# Fitting a minibinder to CheD

How do you grip a surface where positive charges, small polar groups and greasy side chains sit side by side? That is the problem posed by this site on the probable chemoreceptor glutamine deamidase CheD from Paucidesulfovibrio, which spans a helix, a loop and neighboring strands.

The target sequence: MKDRQRQVMVSDVMLGAGYVCVPAEPSRLCAVVGAGAVVTIWDRRRAVGGMTHYARPFRDPGGPSTAIFAAPAIVTLVRMLLKGGSNAPDLEAHLFGGADNPEAPGYASGMAEDNVRVGLEILEKLHVTRVQRDTGGQRGRKVVFHTATGEVMLAKVERIRGTDWYPQ

The starting 85-residue minibinder: MEDEDLVLRVRDVDLIEEDDEDNVYLADVTPEDDEDAEPVFYFVATSEDLEEGDVLEVRRHANGNLDARLRDSDDGISADPVRIV

Co-folded model of the target and the binder:
Amino acid sequence: MKDRQRQVMVSDVMLGAGYVCVPAEPSRLCAVVGAGAVVTIWDRRRAVGGMTHYARPFRDPGGPSTAIFAAPAIVTLVRMLLKGGSNAPDLEAHLFGGADNPEAPGYASGMAEDNVRVGLEILEKLHVTRVQRDTGGQRGRKVVFHTATGEVMLAKVERIRGTDWYPQ
Amino acid sequence: MEDEDLVLRVRDVDLIEEDDEDNVYLADVTPEDDEDAEPVFYFVATSEDLEEGDVLEVRRHANGNLDARLRDSDDGISADPVRIV
């Protein structure tokens, strides 16, 4: 069903913490985030984009490096777009998340703030300077990003699952 | 399930971060014997400098765990495929 006159059924791709997605075809990328961060990047020249979801700002020294952590997640997302033909000046990013819920399992004081700060610092270091944000507070967020159009739909919600707040 | 050995050549590498103990890299790798394969991404943490052309020897155990080393190095490394959806 690709007729403009009829709604096209498109599967949503749900990204948990620790995943990166730069799809080959136009897609809707979805995430639920509490204290972690979701970064969307759209290339307005090519009409493509991707998303990553990380949960923690820093790896433990000597430990594994995965996309659970901010730097590996964001660097991978940007590099996949550049390797696909994008240029940094054409990239537009959004960063979502960084809310706190001290009652949730896994709570760590300061982690939410660090997830936001570190994510923004990494984007700047990678020369992605067109950045918007919706961060902080005490409500979780549901994010839907349409990779072809660059549209981001955001809902701040009173309740998300306890395990969505501070994913491990 | 049986253990599986992978031999992967680094085709491109970016330094992600460094600390007092390790450097952390994003590496594009392909099988050593198939340089035309679609590259996959690995995160590599090592105290050594990782460079294009280096070879990763990876053992995937039946339980899903990975052990890795650089060829020609005594030091073990952490190497983990990037989870791509």
């Amino acid at each position: 069903m690709k007729d403009r006159q009829r709604q096209v059924m498109v599967s949503d791709v749900m990204l948990g913490a620790g995943y990166v997605c730069v799809p080959a075809e136009p897609s809707r990328l979805c995430a639920v985030v509490g204290a972690g961060a979701v970064v969307t990047i759209w290339d307005r020249r090519r009409a493509v984009g991707g998303m990553t979801h990380y949960a923690r700002p820093f790896r433990d020294p000597g430990g594994p490096s995965t996309a659970i952590f901010a730097a590996p997640a964001i660097v991978t997302l940007v590099r996949m777009l550049l390797k696909g033909g994008s240029n940094a000046p054409d990239l537009e990013a959004h960063l979502f998340g960084g809310a706190d819920n001290p009652e949730a399992p896994g709570y760590a004081s300061g982690m939410a703030e660090d997830n936001v700060r570190v994510g923004l610092e990494i984007l700047e270091k990678l020369h992605v300077t067109r950045v918007q944000r919706d961060t902080g507070g005490q409500r979780g967020r549901k994010v839907v990003f349409h990779t072809a159009t660059g549209e981001v739909m955001l809902a701040k919600v009173e309740r998300i699952r306890g395990t969505d707040w501070y994913p491990q | 399930m049986e253990d599986e050995d992978l031999v992967l050549r680094v085709r491109d590498v970016d330094l992600i971060e460094e600390d007092d103990e390790d450097n952390v890299y994003l590496a594009d790798v392909t099988p050593e014997d198939d340089e035309d394969a679609e590259p996959v991404f690995y995160f590599v943490a090592t105290s050594e400098d990782l460079e294009e052309g280096d070879v990763l020897e990876v053992r995937r155990h039946a339980n899903g765990n990975l052990d890795a080393r650089l060829r020609d190095s005594d030091d073990g490394i952490s190497a983990d495929p990037v989870r791509i959806v």

All structures and outcomes here come from computation, not from experiment. Each mutant is compared with the parent sequence, meaning the best design up to that point.

## Glutamate 21 to isoleucine

The binder's Glu21 sits in a loop, just grazing target Pro61 and Gly62. What does isoleucine do here? The mutation is predicted to be advantageous and is carried forward. Ile21 rests against both residues, probably because hydrocarbon suits the proline ring better than a carboxylate does.

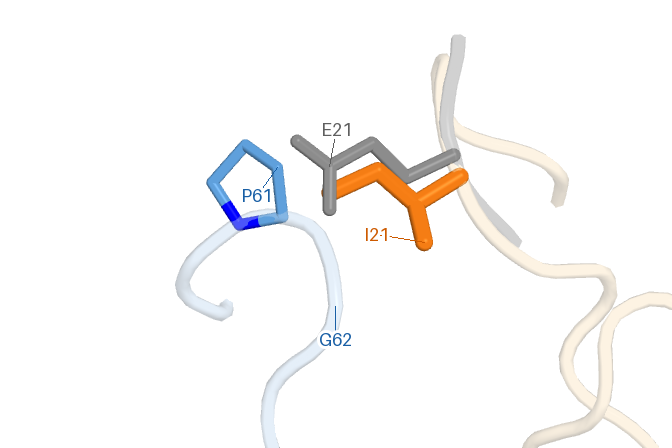
Glutamate 21 (gray) to isoleucine (orange), with target Pro61 and Gly62 in blue. Here and below, any dashes link polar atoms that lie close in one sampled model; the text counts only contacts that most of the models share.

## Aspartate 14 to isoleucine

On the binder's first strand, Asp14 forms a salt bridge with target Arg79. How does isoleucine compare? It is expected to enhance affinity, and it joins the parent sequence. Ile14 lies against Arg79, suggesting that the arginine's carbon chain offers useful nonpolar surface.

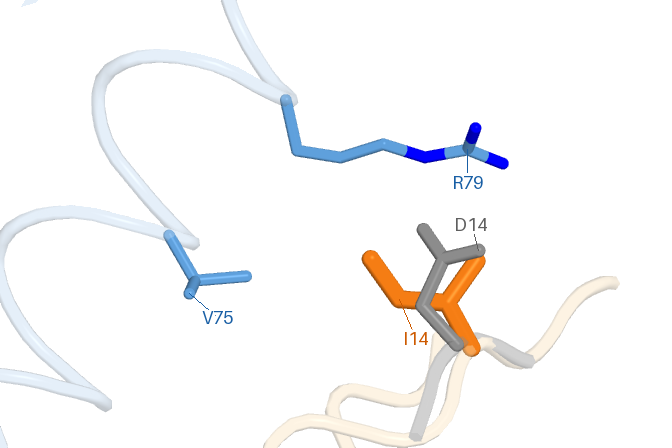
Aspartate 14 to isoleucine, beside target Val75 and Arg79.

## Leucine 26 to arginine

Binder Leu26, on the second strand, touches Thr76 and Arg79 of the target helix. What if it becomes arginine? The mutant underperforms badly in silico. Arg26 still meets Thr76, but its positive charge lands near Arg79, where repulsion is likely.

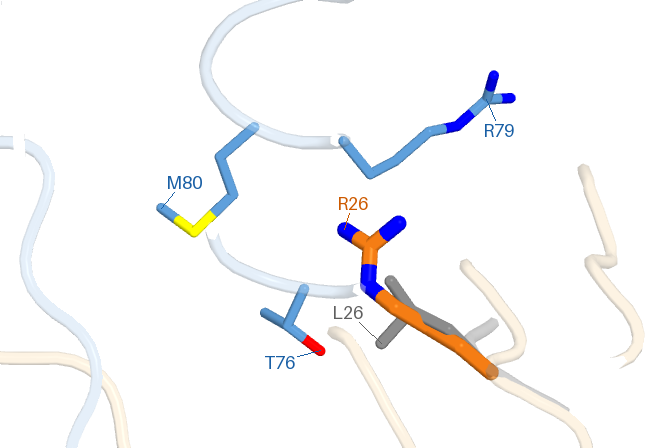
Leucine 26 to arginine, with target Thr76, Arg79 and Met80.

## Aspartate 19 to leucine

From a binder loop, Asp19 pairs with target Arg59, touches Pro61 and hydrogen-bonds to the Gly62 backbone. How does leucine fare? It is expected to reduce affinity. Leu19 leans on Arg59, which apparently cannot make up for the lost salt bridge and hydrogen bond.

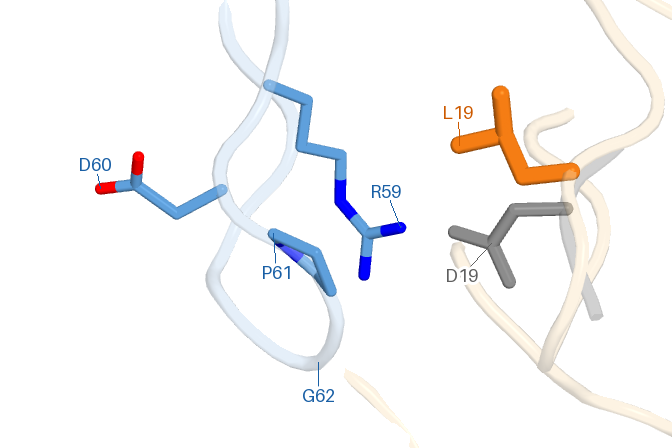
Aspartate 19 to leucine, near target Arg59, Asp60, Pro61 and Gly62.

## Arginine 83 to valine

In the binder's tail, Arg83 lies against target Tyr19 and forms a backbone hydrogen bond with Val20. What happens with valine? The mutation is predicted to be very damaging. No reliable binding arrangement emerges, so there are no contacts to interpret.

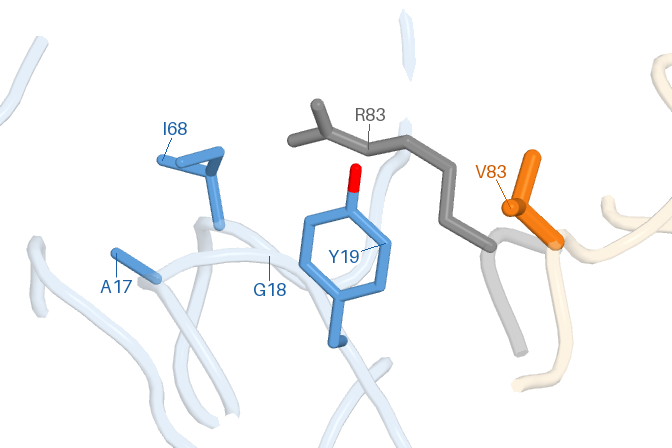
Arginine 83 to valine, with target Ala17, Gly18, Tyr19 and Ile68.

## Arginine 83 to glutamate

And if glutamate reverses that charge beside target Tyr19? This mutant also falls far below the parent sequence in silico. Glu83 keeps the Tyr19 contact but loses the backbone bond to Val20, and binder Asp12 loses its salt bridge to target Lys83. Both losses may contribute.

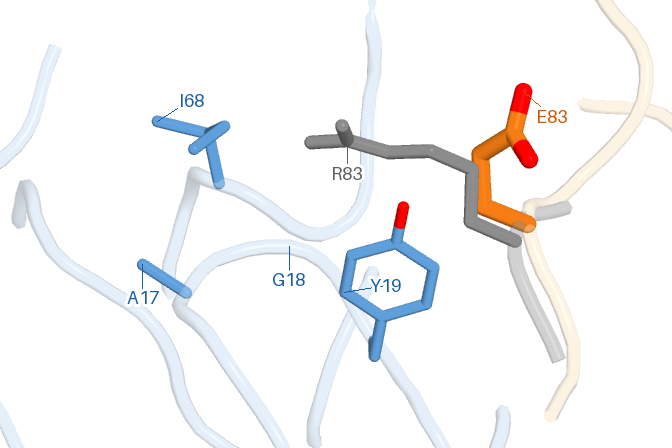
Arginine 83 to glutamate, with target Ala17, Gly18, Tyr19 and Ile68.

## Aspartate 12 to glutamate

Binder Asp12, on the first strand, forms salt bridges with target Arg79 and Lys83. Does the extra length of glutamate matter? The mutation is predicted to be tolerated, with no clear gain, so Asp12 stays. Glu12 makes the same bridges, suggesting that charge matters more than exact reach.

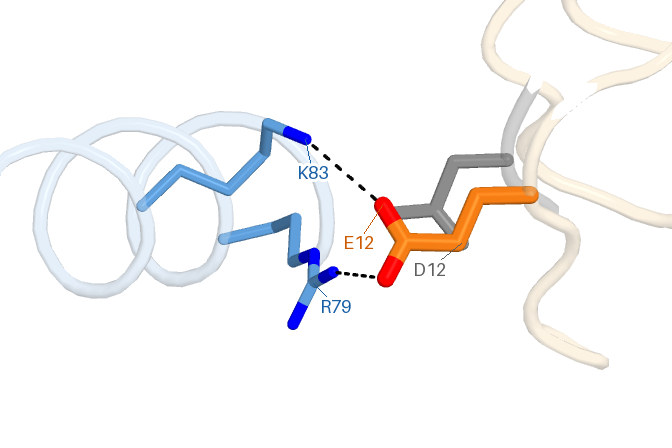
Aspartate 12 to glutamate, facing target Arg79 and Lys83.

## Glutamate 17 to aspartate

Farther along that strand, Glu17 only brushes target Arg59, Ala71 and Pro72. What comes of shortening it to aspartate? Affinity is expected to drop sharply. The binder cannot be placed with confidence, which such faint original contacts do not explain.

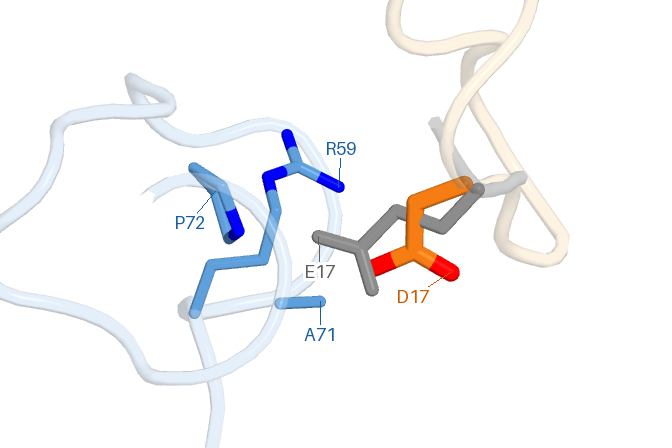
Glutamate 17 to aspartate, with target Arg59, Ala71 and Pro72.

## Arginine 83 to isoleucine

Back at binder Arg83, how does isoleucine handle target Tyr19 and Val20? It underperforms by a wide margin in silico. Ile83 retains both the tyrosine contact and the backbone bond, so the contacts leave this result unexplained.

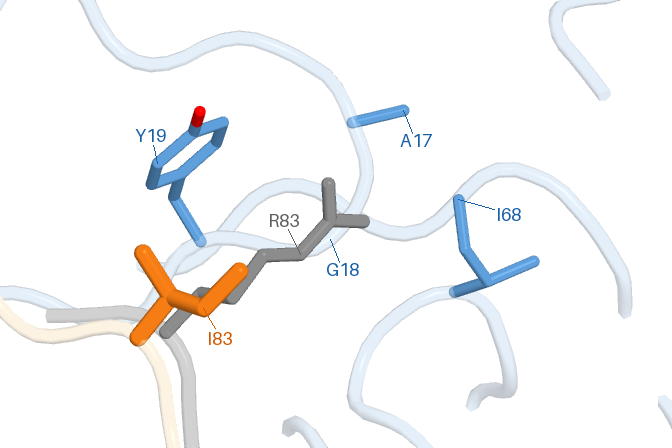
Arginine 83 to isoleucine, with target Ala17, Gly18, Tyr19 and Ile68.

## Glutamate 17 to leucine

What if nonpolar leucine replaces binder Glu17, at the fringe of target Arg59, Ala71 and Pro72? The change is predicted to be severely damaging. Again no dependable complex appears, hinting that glutamate has a role beyond its direct contacts.

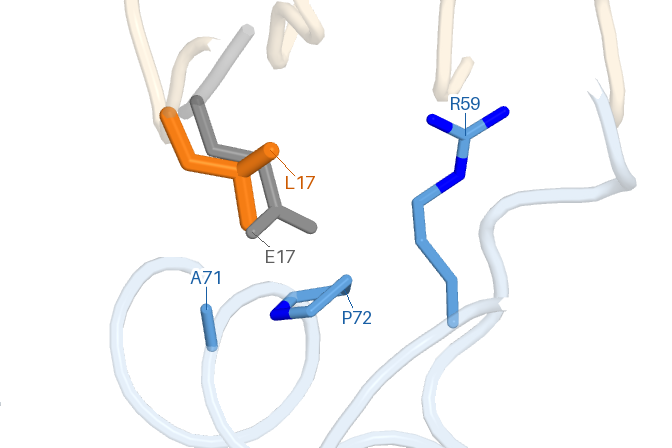
Glutamate 17 to leucine, with target Arg59, Ala71 and Pro72.

## Glutamate 17 to histidine

How does the polar ring of histidine do in place of the same lightly engaged Glu17? It is expected to reduce affinity greatly, even though His17 settles against target Arg59. Perhaps the position needs both the charge and the length of glutamate.

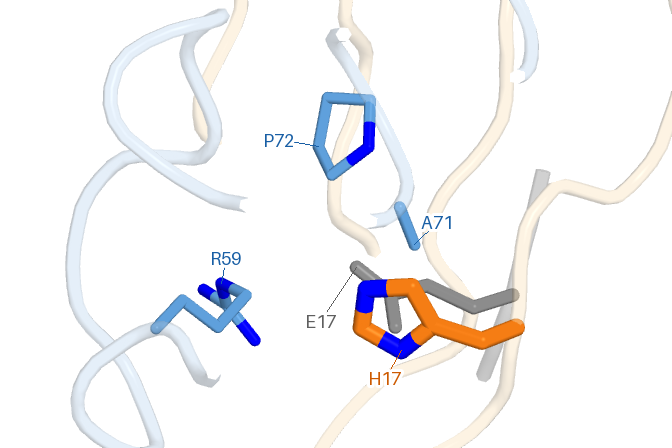
Glutamate 17 to histidine, with target Arg59, Ala71 and Pro72.

## Phenylalanine 43 to leucine

On the binder's third strand, Phe43 touches target Ser65, Thr66, Ala67, Pro72 and Thr76. What does the smaller leucine do? It strongly outperforms the parent sequence in silico and is carried forward.

Leu43 keeps only Ser65, Thr66 and Pro72. Elsewhere, binder Leu26 reaches target Val75, binder Ile84 meets target Met80, and binder Val85 gains a backbone bond to target Val20. Removing the ring may let the binder seat better, although those tail contacts also appear in mutants that underperform.

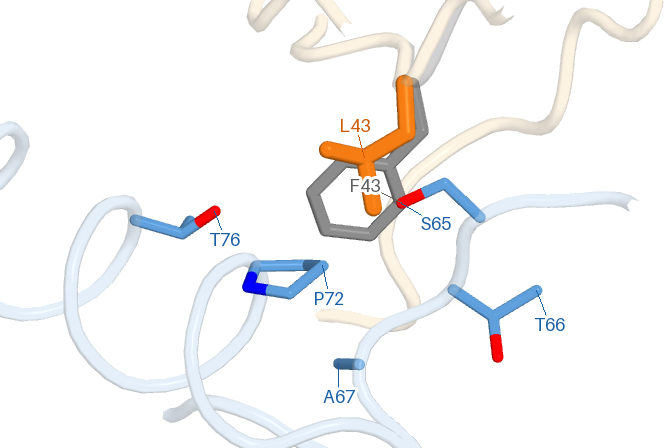
Phenylalanine 43 to leucine, among target Ser65, Thr66, Ala67, Pro72 and Thr76.

## Alanine 45 to asparagine

Ala45, on the same binder strand, scarcely reaches target Arg59 and Gly63. What is the effect of asparagine? It is predicted to be damaging. Asn45 hydrogen-bonds to target Ser65 and the Gly63 backbone, but binder Ile16, Val24 and Ser78 lose contact with target Pro72, Ser65 and Pro64, respectively. The new bonds seem not to repay the disturbed packing.

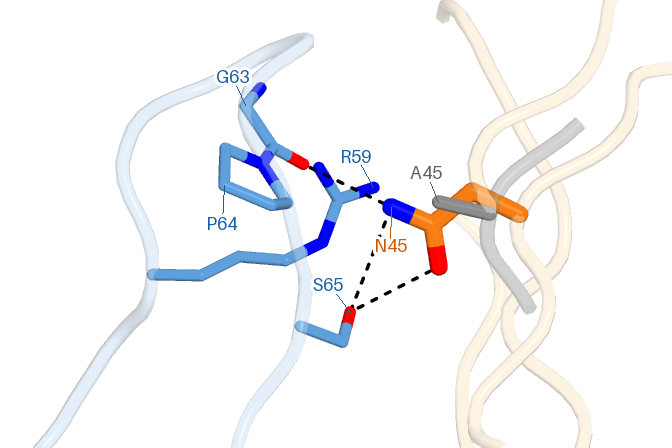
Alanine 45 to asparagine, near target Arg59, Gly63, Pro64 and Ser65.

## Valine 24 to arginine

Binder Val24, on the second strand, nestles against target Arg59 and Ser65. How does arginine fare there? The mutant underperforms in silico. Arg24 touches both residues but brings a like charge near Arg59, which loses its salt bridge to binder Asp19. Repulsion is a plausible cause.

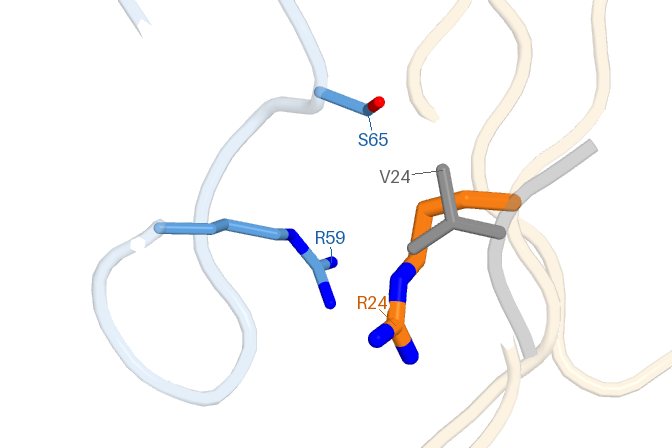
Valine 24 to arginine, beside target Arg59 and Ser65.

## Valine 24 to threonine

What about threonine in place of Val24, against target Arg59 and Ser65? Predicted affinity is essentially unchanged, and valine stays. Thr24 preserves both contacts, probably because it shares valine's compact, branched shape and carries no charge.

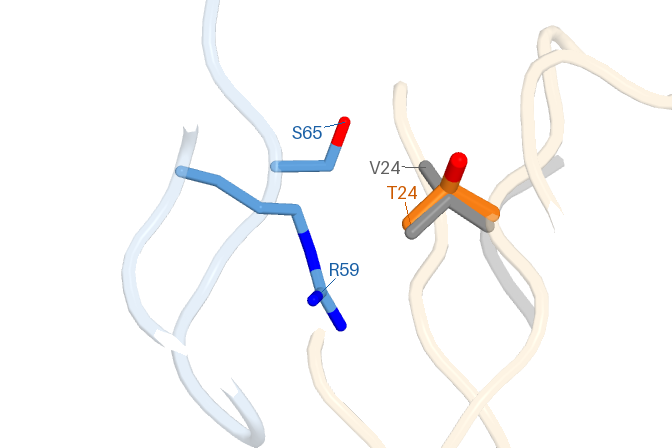
Valine 24 to threonine, beside target Arg59 and Ser65.

## Arginine 83 to tryptophan

How does tryptophan compare with binder Arg83 alongside target Tyr19 and Val20? It is expected to reduce affinity, though less drastically than the other replacements here. Trp83 keeps the tyrosine contact and backbone bond and adds target Gly18. A large, flat group may partly imitate arginine.

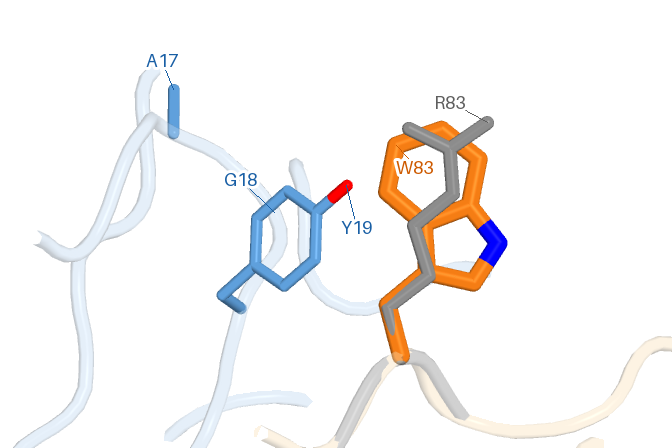
Arginine 83 to tryptophan, with target Ala17, Gly18 and Tyr19.

## What this target wants

The best design combines glutamate 21 to isoleucine, aspartate 14 to isoleucine and phenylalanine 43 to leucine. It far outperforms the start in silico, and its interface is confidently predicted.

Its sequence: MEDEDLVLRVRDVILIEEDDIDNVYLADVTPEDDEDAEPVFYLVATSEDLEEGDVLEVRRHANGNLDARLRDSDDGISADPVRIV

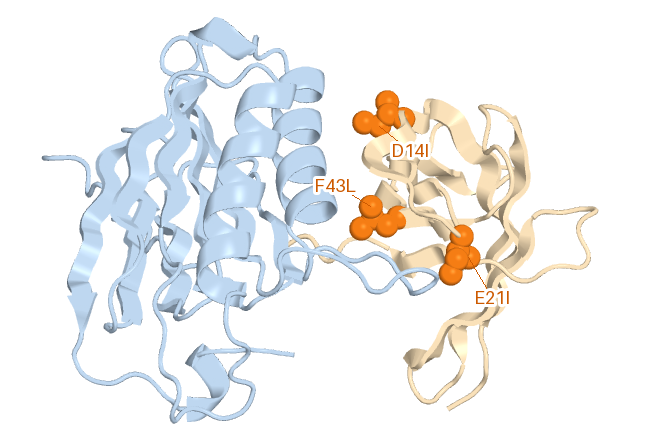
The final complex, with the target pale blue, the binder pale orange and the mutated side chains as orange spheres.

The predictions favor a nonpolar binder face bordered by acids. Binder Ile14, Ile16, Leu26 and Phe41 cover the target helix, Ile21 meets target Pro61, and leucine is preferred to phenylalanine at position 43. Position 24 suits a compact, uncharged side chain.

Among the binder's acids, Asp12 and Asp28 pair with target Arg79 and Lys83, while Asp19 and Asp22 pair with target Arg59. The binder's tail lies along target Tyr19 to Cys21, held partly by backbone hydrogen bonds. The predictions also favor keeping binder Arg83 and Glu17, for reasons the contacts do not settle.

They argue against placing positive charge near target Arg59 or Arg79, removing the acid at binder position 19, or adding hydrogen bonds at the expense of the surrounding packing.